The target was the PilX/PilW C-terminal domain-containing protein from Methylocucumis oryzae.

Target sequence: MAGNMRDYNIALQAAEAGIRDAEQDITNQMNPNHRFCKSSGFAPDCGFTTAQTSDDGLCTNNGGYSPDVRTALTNGFCPTPPPNANIAVVCLPAIADPFNGPPSVVYGTFTGARPLPQVSAQPRYLIEAYQSPTQTAGNKIPFYYYRITVKAQGLNPATVVWLHSVFKIPNHSQC

Starting nanobody, numbered sequentially rather than by an antibody scheme: DVQLVESGGGLVQPGGSLRLSCAASESTIANKAIAWYRQGPGEQRELVAVIRADGITAYADSVKGRFTISRDNAKNMVYLLMSNLRPEDTAVYYCNRGLFAPWGQGTQVTVSS

The two are predicted to dock like this:
């Protein structure tokens, strides 16, 4: 019990570090490698290609409305719509193990952060961008959100923690 | 970062078919994921279908079995074949390679009896 709790806490801290790293990747405009609103990325395939890795992990889920990220992992990048929601959802076919290889991003890849010590694997993340569901016709200015999903592991690779973060894209008018 | 051009929309009766085209004039889209989106009156834009660079496709549940996305890399084109059209498919249809890429004007599809 105590050993499992310690390893869970290690994995949780790694997942939190992964969230912060992904946020720096897409919001820290002082970082010369930042990917804020990258126009070539944020595709439904999360940038999956053998030829270009600079778009890796930049996804869109604009076909699905809900920011309910708790079910996204079961369906790949395809959250189950809320009951009675009139939302069309497009689900990419599952990429085999997407958080153990492309298109997910290894911690530090775009930020230069040094690897985390004492974990069985570095955290991996995907970043989805989507447009506000309250946008309507009539020229209202849209706003956009990021949803970050992180998989992290403790010292034991069987100790896995998933975290999600959703936040409004700052300065989206410059997208 | 190239704006894509949509064409092929029109007025059709329920049960009819249309084939939409998505073209790029200045750069290749052959190794890019391309998606079709649609936006009905007063609605937000929704993802309809995607074709990955490796040719894997995916569809919204509402169009599975009726719509087929395909690509012809030699012609630098992506297509959306829409069959068994319904009034709820009425929308402006757009193709795009990413949420923050420039959007085209779209092509209107109207399904009405």

All structures and binding effects here were computed, and it would take experiments to confirm them.

The first step, A53L/D54E/F100V, scored far below the starting design, which remained the reference. The variant could not be placed reliably on the target. In the binder's CDR3 loop, F100 had nestled among target residues C37, F42, A129, Y144, I169 and C175, while A53 and D54 in CDR2 only grazed the surface around target F48. Valine may have been too small to replace the aromatic ring, though the three swaps were not separated.

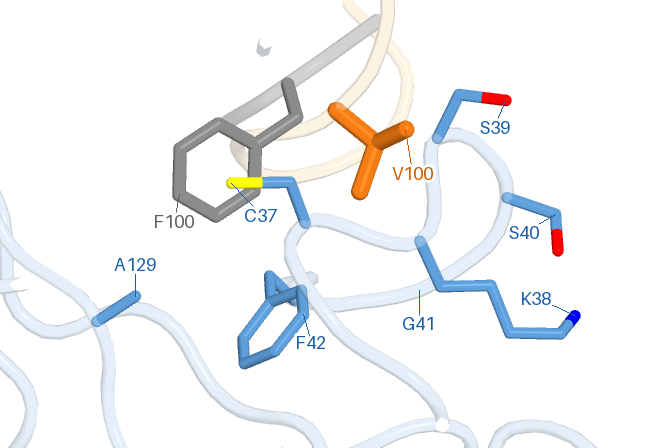
F100V overlaid on the reference pose near target C37, F42 and A129, with the old side chain gray, the new one orange and target residues blue. In every panel, a dashed line is a polar contact in that particular model; the text counts only contacts that most of the models share.

With D54V/R97H/L99V, predicted affinity decreased sharply, and no convincing complex emerged. The binder's L99, in CDR3, had formed a backbone hydrogen bond with target F42 and rested against target N62, A129, Y130 and Y144. Binder D54 and R97 had made only faint contact. A shorter valine might not reach leucine's partners, but any of the swaps could have been responsible.

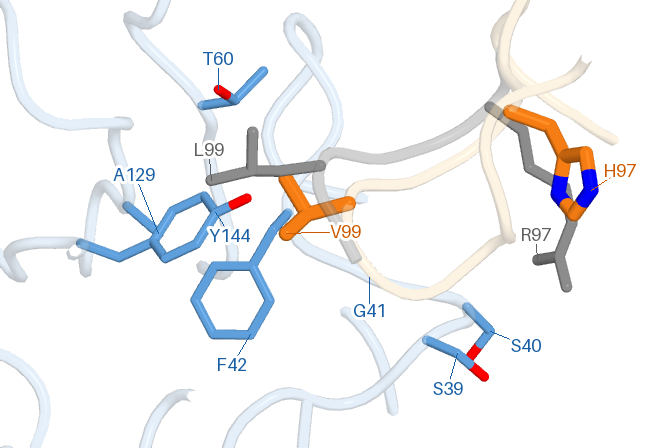
L99V and R97H overlaid on the reference pose, with target S40, F42, A129 and Y144.

Y59N/G98D/F100I was also expected to hurt badly, and its binding position was uncertain. Binder Y59 had brushed target V89 to C91, and binder G98 had skimmed target G41 and F42. Putting a charge where glycine had no side chain, or losing the ring at position 100, could each have disturbed the fit of CDR3.

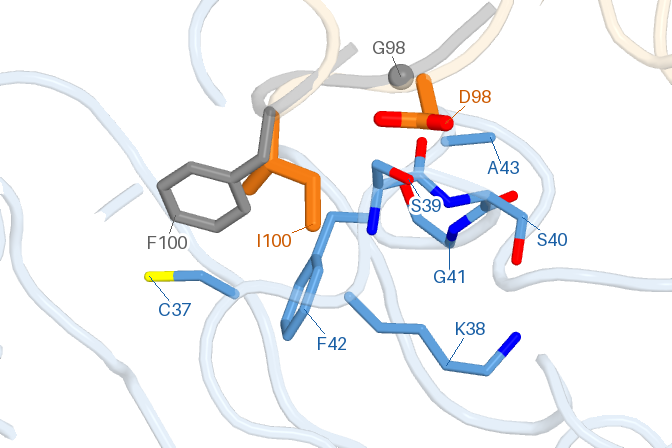
F100I and G98D on the reference pose, beside target C37, G41 and F42.

Next, A58I/L99I/A101Q scored far below the reference, with no dependable bound structure. Binder A58, in CDR2, had leaned on target L92, and binder A101, in CDR3, had lightly touched target S39. Isoleucine is as hydrophobic as leucine but branches closer to the backbone, so shape may have mattered at position 99. The extra bulk at the other two sites was another possible cause.

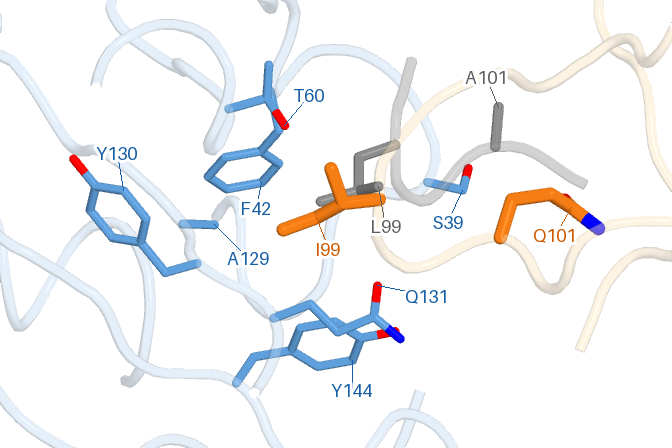
L99I and A101Q with target S39, F42, A129 and Y144.

A33N/V50T/G98A was predicted to be very harmful and left the binder's placement unresolved. Binder V50, in CDR2, had sat against target P44 and L92, a nonpolar setting that might suit threonine's hydroxyl poorly. The other swaps enlarged small residues close to the target: A33 in CDR1, near target A43 and D45, and G98 in CDR3.

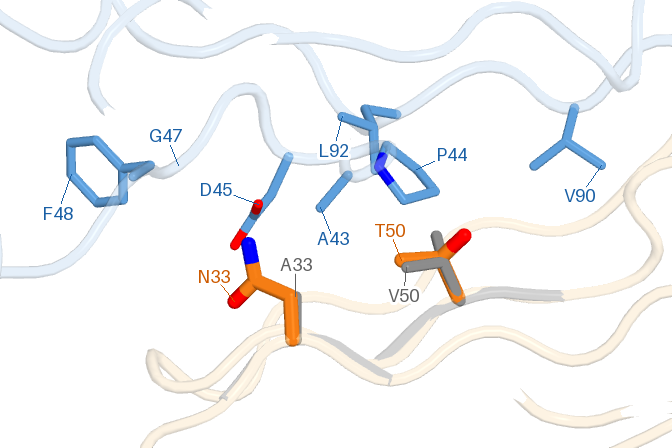
A33N and V50T superimposed on the reference pose near target A43, P44, D45 and L92.

Predicted affinity fell steeply for N31V/A33H/L99M, again without a trustworthy complex. Binder N31, in CDR1, had no consistent target contact to lose. Histidine could have crowded position 33, or flexible methionine could have fitted less snugly than leucine against target A129, Y130 and Y144.

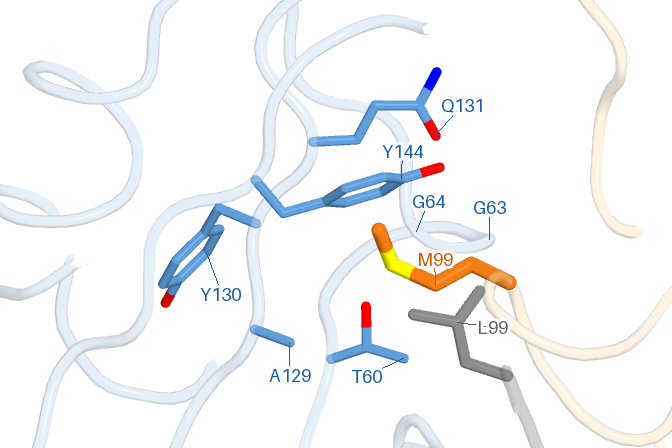
L99M beside target A129, Y130 and Y144.

R52F/Y59V/R97N scored far below the reference and yielded no clear binding mode. In CDR2, binder R52 had lain against target D45, F48 and L92. Arginine suits such a mixed patch, offering a positive tip for the acid and a long stem for the hydrophobic groups. Phenylalanine lacked that charge, although its effect could not be told apart from those of the other swaps.

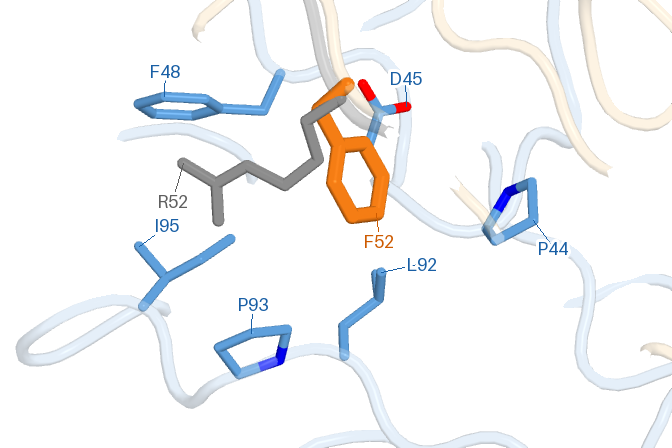
R52F overlaid on the reference pose among target D45, F48 and L92.

G98L, on its own, caused a large decrease in predicted affinity, and the variant found no reliable seat on the target. Binder G98 had made only glancing contact with target G41 and F42, so lost contacts hardly explained the result. More plausibly, the loop needed glycine's tiny size or backbone freedom to position L99 and F100. That would also fit the earlier variants carrying aspartate or alanine here.

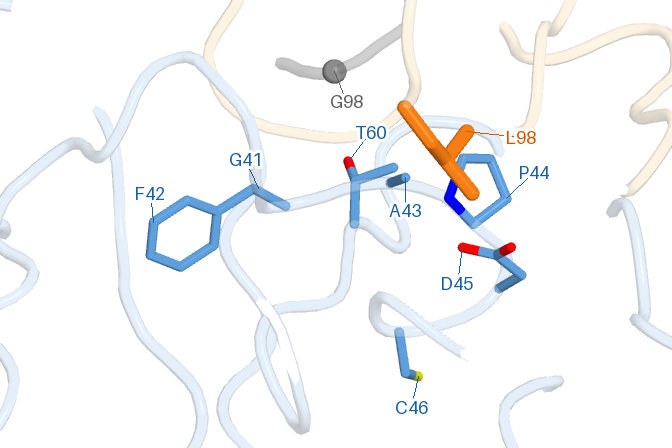
G98L on the reference pose, next to target G41, F42 and A43.

V50Y/R97G/F100Y was expected to hurt severely, and its bound arrangement was uncertain. Tyrosine at binder position 50 brought a large ring to the spot where valine met target P44 and L92. At position 100 it added a hydroxyl to a mostly hydrophobic site. Either might have been costly, as might the extra flexibility of glycine at 97.

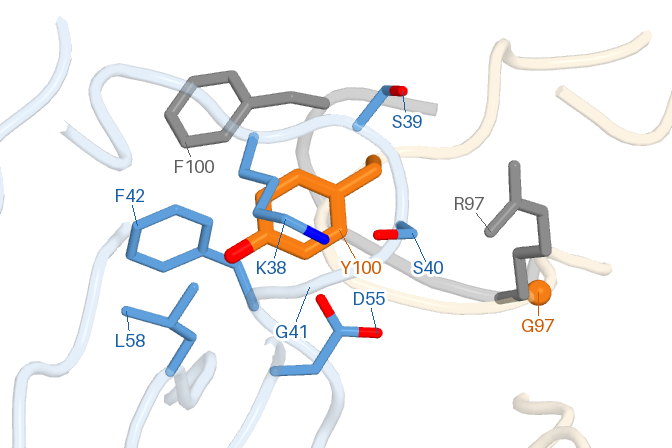
F100Y and R97G superimposed on the reference pose with target S40, F42 and D55.

T57F was predicted to be harmless, scoring about level with the reference, and was not kept. Binder T57, in CDR2, had just grazed target P93, and phenylalanine did little more than brush target L92 and P93. Elsewhere, binder framework residue E46 lost its contact with target A88. The larger ring apparently found no surface to settle against.

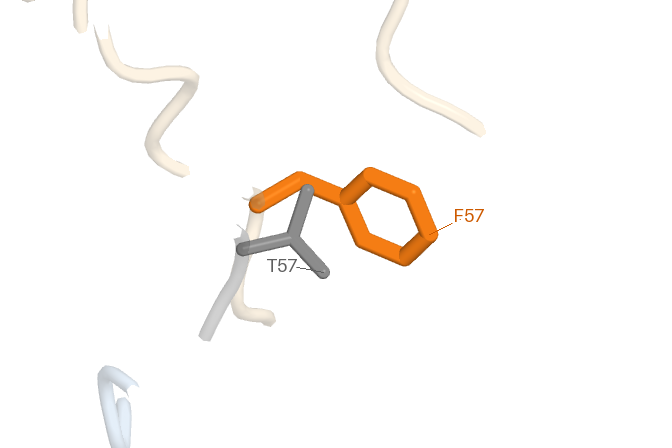
T57F, with no target residue near enough to be drawn.

With A33G/I34L/A101G, predicted affinity increased, and this design became the reference. The swapped residues did little directly: G33 lightly touched target D45, L34 had no lasting target contact, and G101 grazed target S39.

The larger changes were elsewhere. Binder R97 gained a salt bridge with target D55 and a hydrogen bond to the backbone of target S40, while binder F100 traded target I169 for Y146. Binder D1 lost its hydrogen bond to target S39, and binder E46 its contact with target A88. The swaps may together have let the loops settle differently, bringing an existing arginine into play.

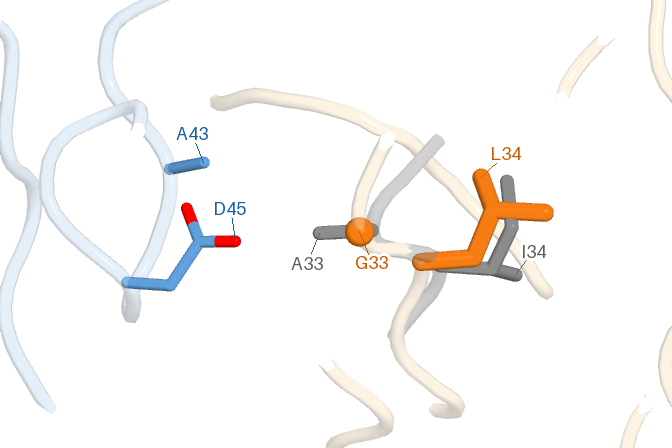
A33G and I34L near target A43 and D45.

D54T/A58S/L99Y scored far below this new reference and gave no credible complex. Binder L99 had still been bonded to the backbone of target F42 and tucked against target A129, Y130 and Y144, where tyrosine may have been too large. Serine also added polarity beside target L92, and threonine replaced the aspartate near target F48 and T50, so the cause remained open.

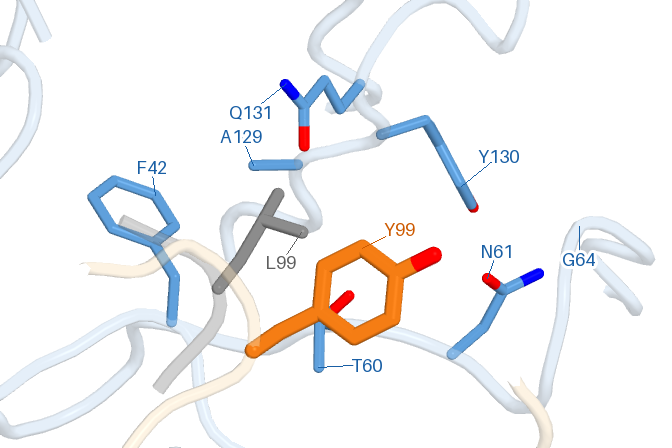
L99Y overlaid on the reference pose with target F42, A129 and Y130.

A30K/G33A/G101A was predicted to be harmful and was dropped. It restored both alanines, kept L34 and added a CDR1 lysine that made no stable target contact. Binder Q44 picked up a contact with target P133, but binder R97 lost its salt bridge to target D55 and its hold on target S40. This suggested that one or both glycines had enabled the arginine's interactions, although an effect of the lysine could not be excluded.

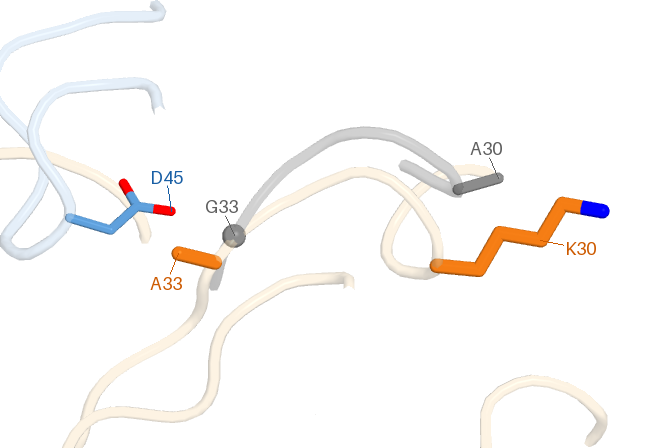
G33A and A30K with target D45.

The single swap A58V was expected to help, and it was carried forward into the reference. Where alanine had rested on target L92, valine lay against target P93 and A94, and binder D1 regained its hydrogen bond to target S39. A slightly larger nonpolar side chain probably matched this hydrophobic stretch better. Isoleucine and serine had been tried here only alongside swaps at binder L99, so their own effects were unknown.

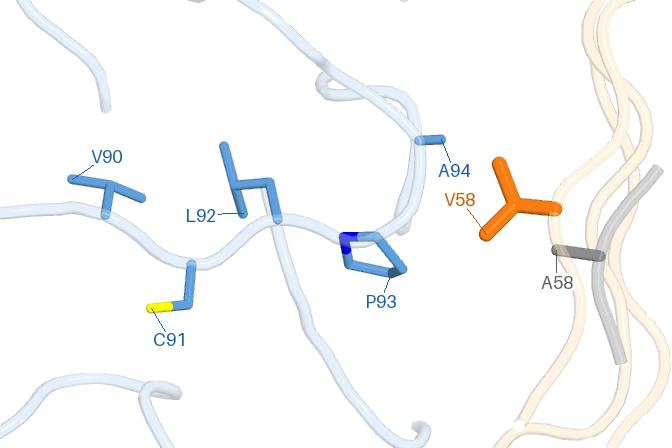
A58V alongside target L92, P93 and A94.

A35L decreased predicted affinity and was not kept. In CDR1, binder A35 had scarcely reached target P44, whereas leucine pressed against it, and binder L47 gained a contact with target N62. However, binder V50 lost its own contact with that proline. Leucine seemed to displace a neighbour that already served the site well.

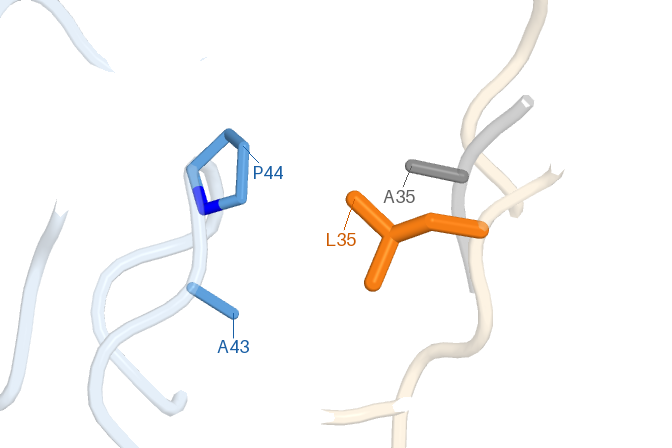
A35L next to target A43 and P44.

D54V, now tested alone, scored far below the reference and could not be positioned with confidence. By this stage, binder D54 sat firmly against target F48. A hydrophobic residue might seem a natural partner for that ring, but aspartate followed by glycine, as here, often supports a tight turn. Valine may have distorted that part of CDR2.

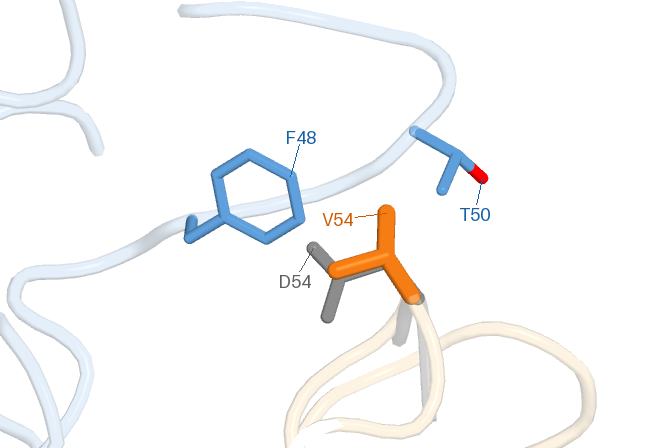
D54V on the reference pose, near target F48 and T50.

D54I was likewise predicted to be very harmful, with no reliable structure to show whether the contact with target F48 survived. Like valine, isoleucine is uncharged and branches next to the backbone. A need for aspartate's particular shape and polarity would fit both results, as well as the earlier combinations containing glutamate or threonine, though the contacts alone did not establish it.

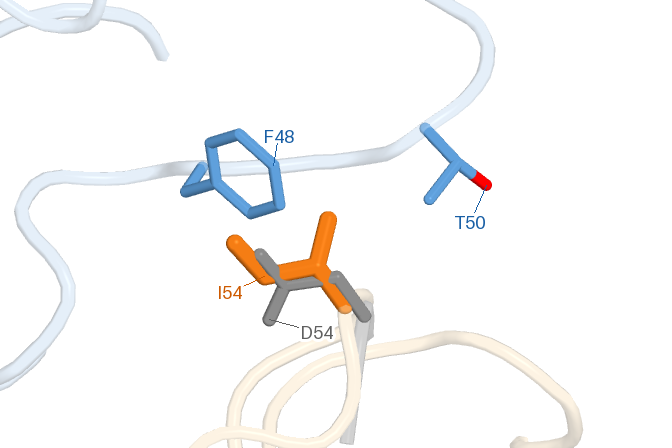
D54I on the reference pose, near target F48 and T50.

The best design overall carried A33G/I34L/A58V/A101G. Its predicted binding was far better than that of the start, and its interface was modelled with moderate confidence.

Final sequence: DVQLVESGGGLVQPGGSLRLSCAASESTIANKGLAWYRQGPGEQRELVAVIRADGITVYADSVKGRFTISRDNAKNMVYLLMSNLRPEDTAVYYCNRGLFGPWGQGTQVTVSS

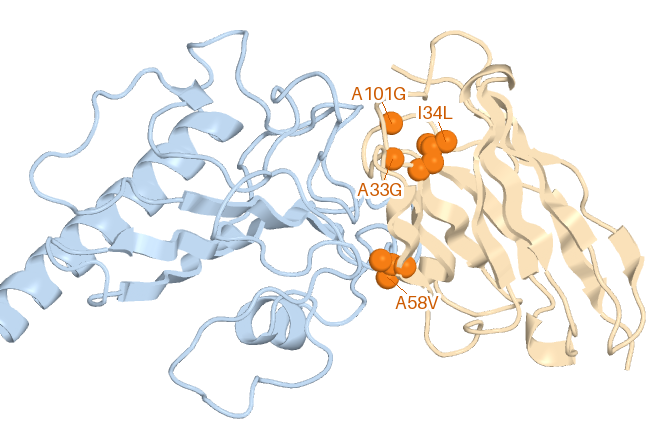
The whole final complex, with the target pale blue, the binder pale orange and side chains that differ from the start as orange spheres.

For this target, the predictions favored a binder anchored through CDR3. That meant phenylalanine at 100 against target C37, F42, A129, Y144 and C175, and leucine at 99 against target G64 and A129, with its backbone bonded to target F42. Arginine at 97 supplied a positive charge for target D45 and D55. Glycine was preferred at 98, and glycines at 33 and 101 were favored in combination with leucine at 34, perhaps because they gave the loops room to settle.

In CDR2, the favored design placed compact hydrophobic residues on the target's prolines, with binder V50 on P44 and binder V58 on P93 and the adjacent A94. It also kept binder R52 and D54 against target F48, while binder framework residues Y37, R45 and L47 added support around target N62.

The clearest things to avoid, judging by the predictions for single swaps, were bulk at binder positions 98 and 35 and branched hydrophobic residues at 54. Every variant that replaced binder V50, R52, R97, L99 or F100 also scored far lower, but always with other swaps present, so the case for preserving each of them was less direct.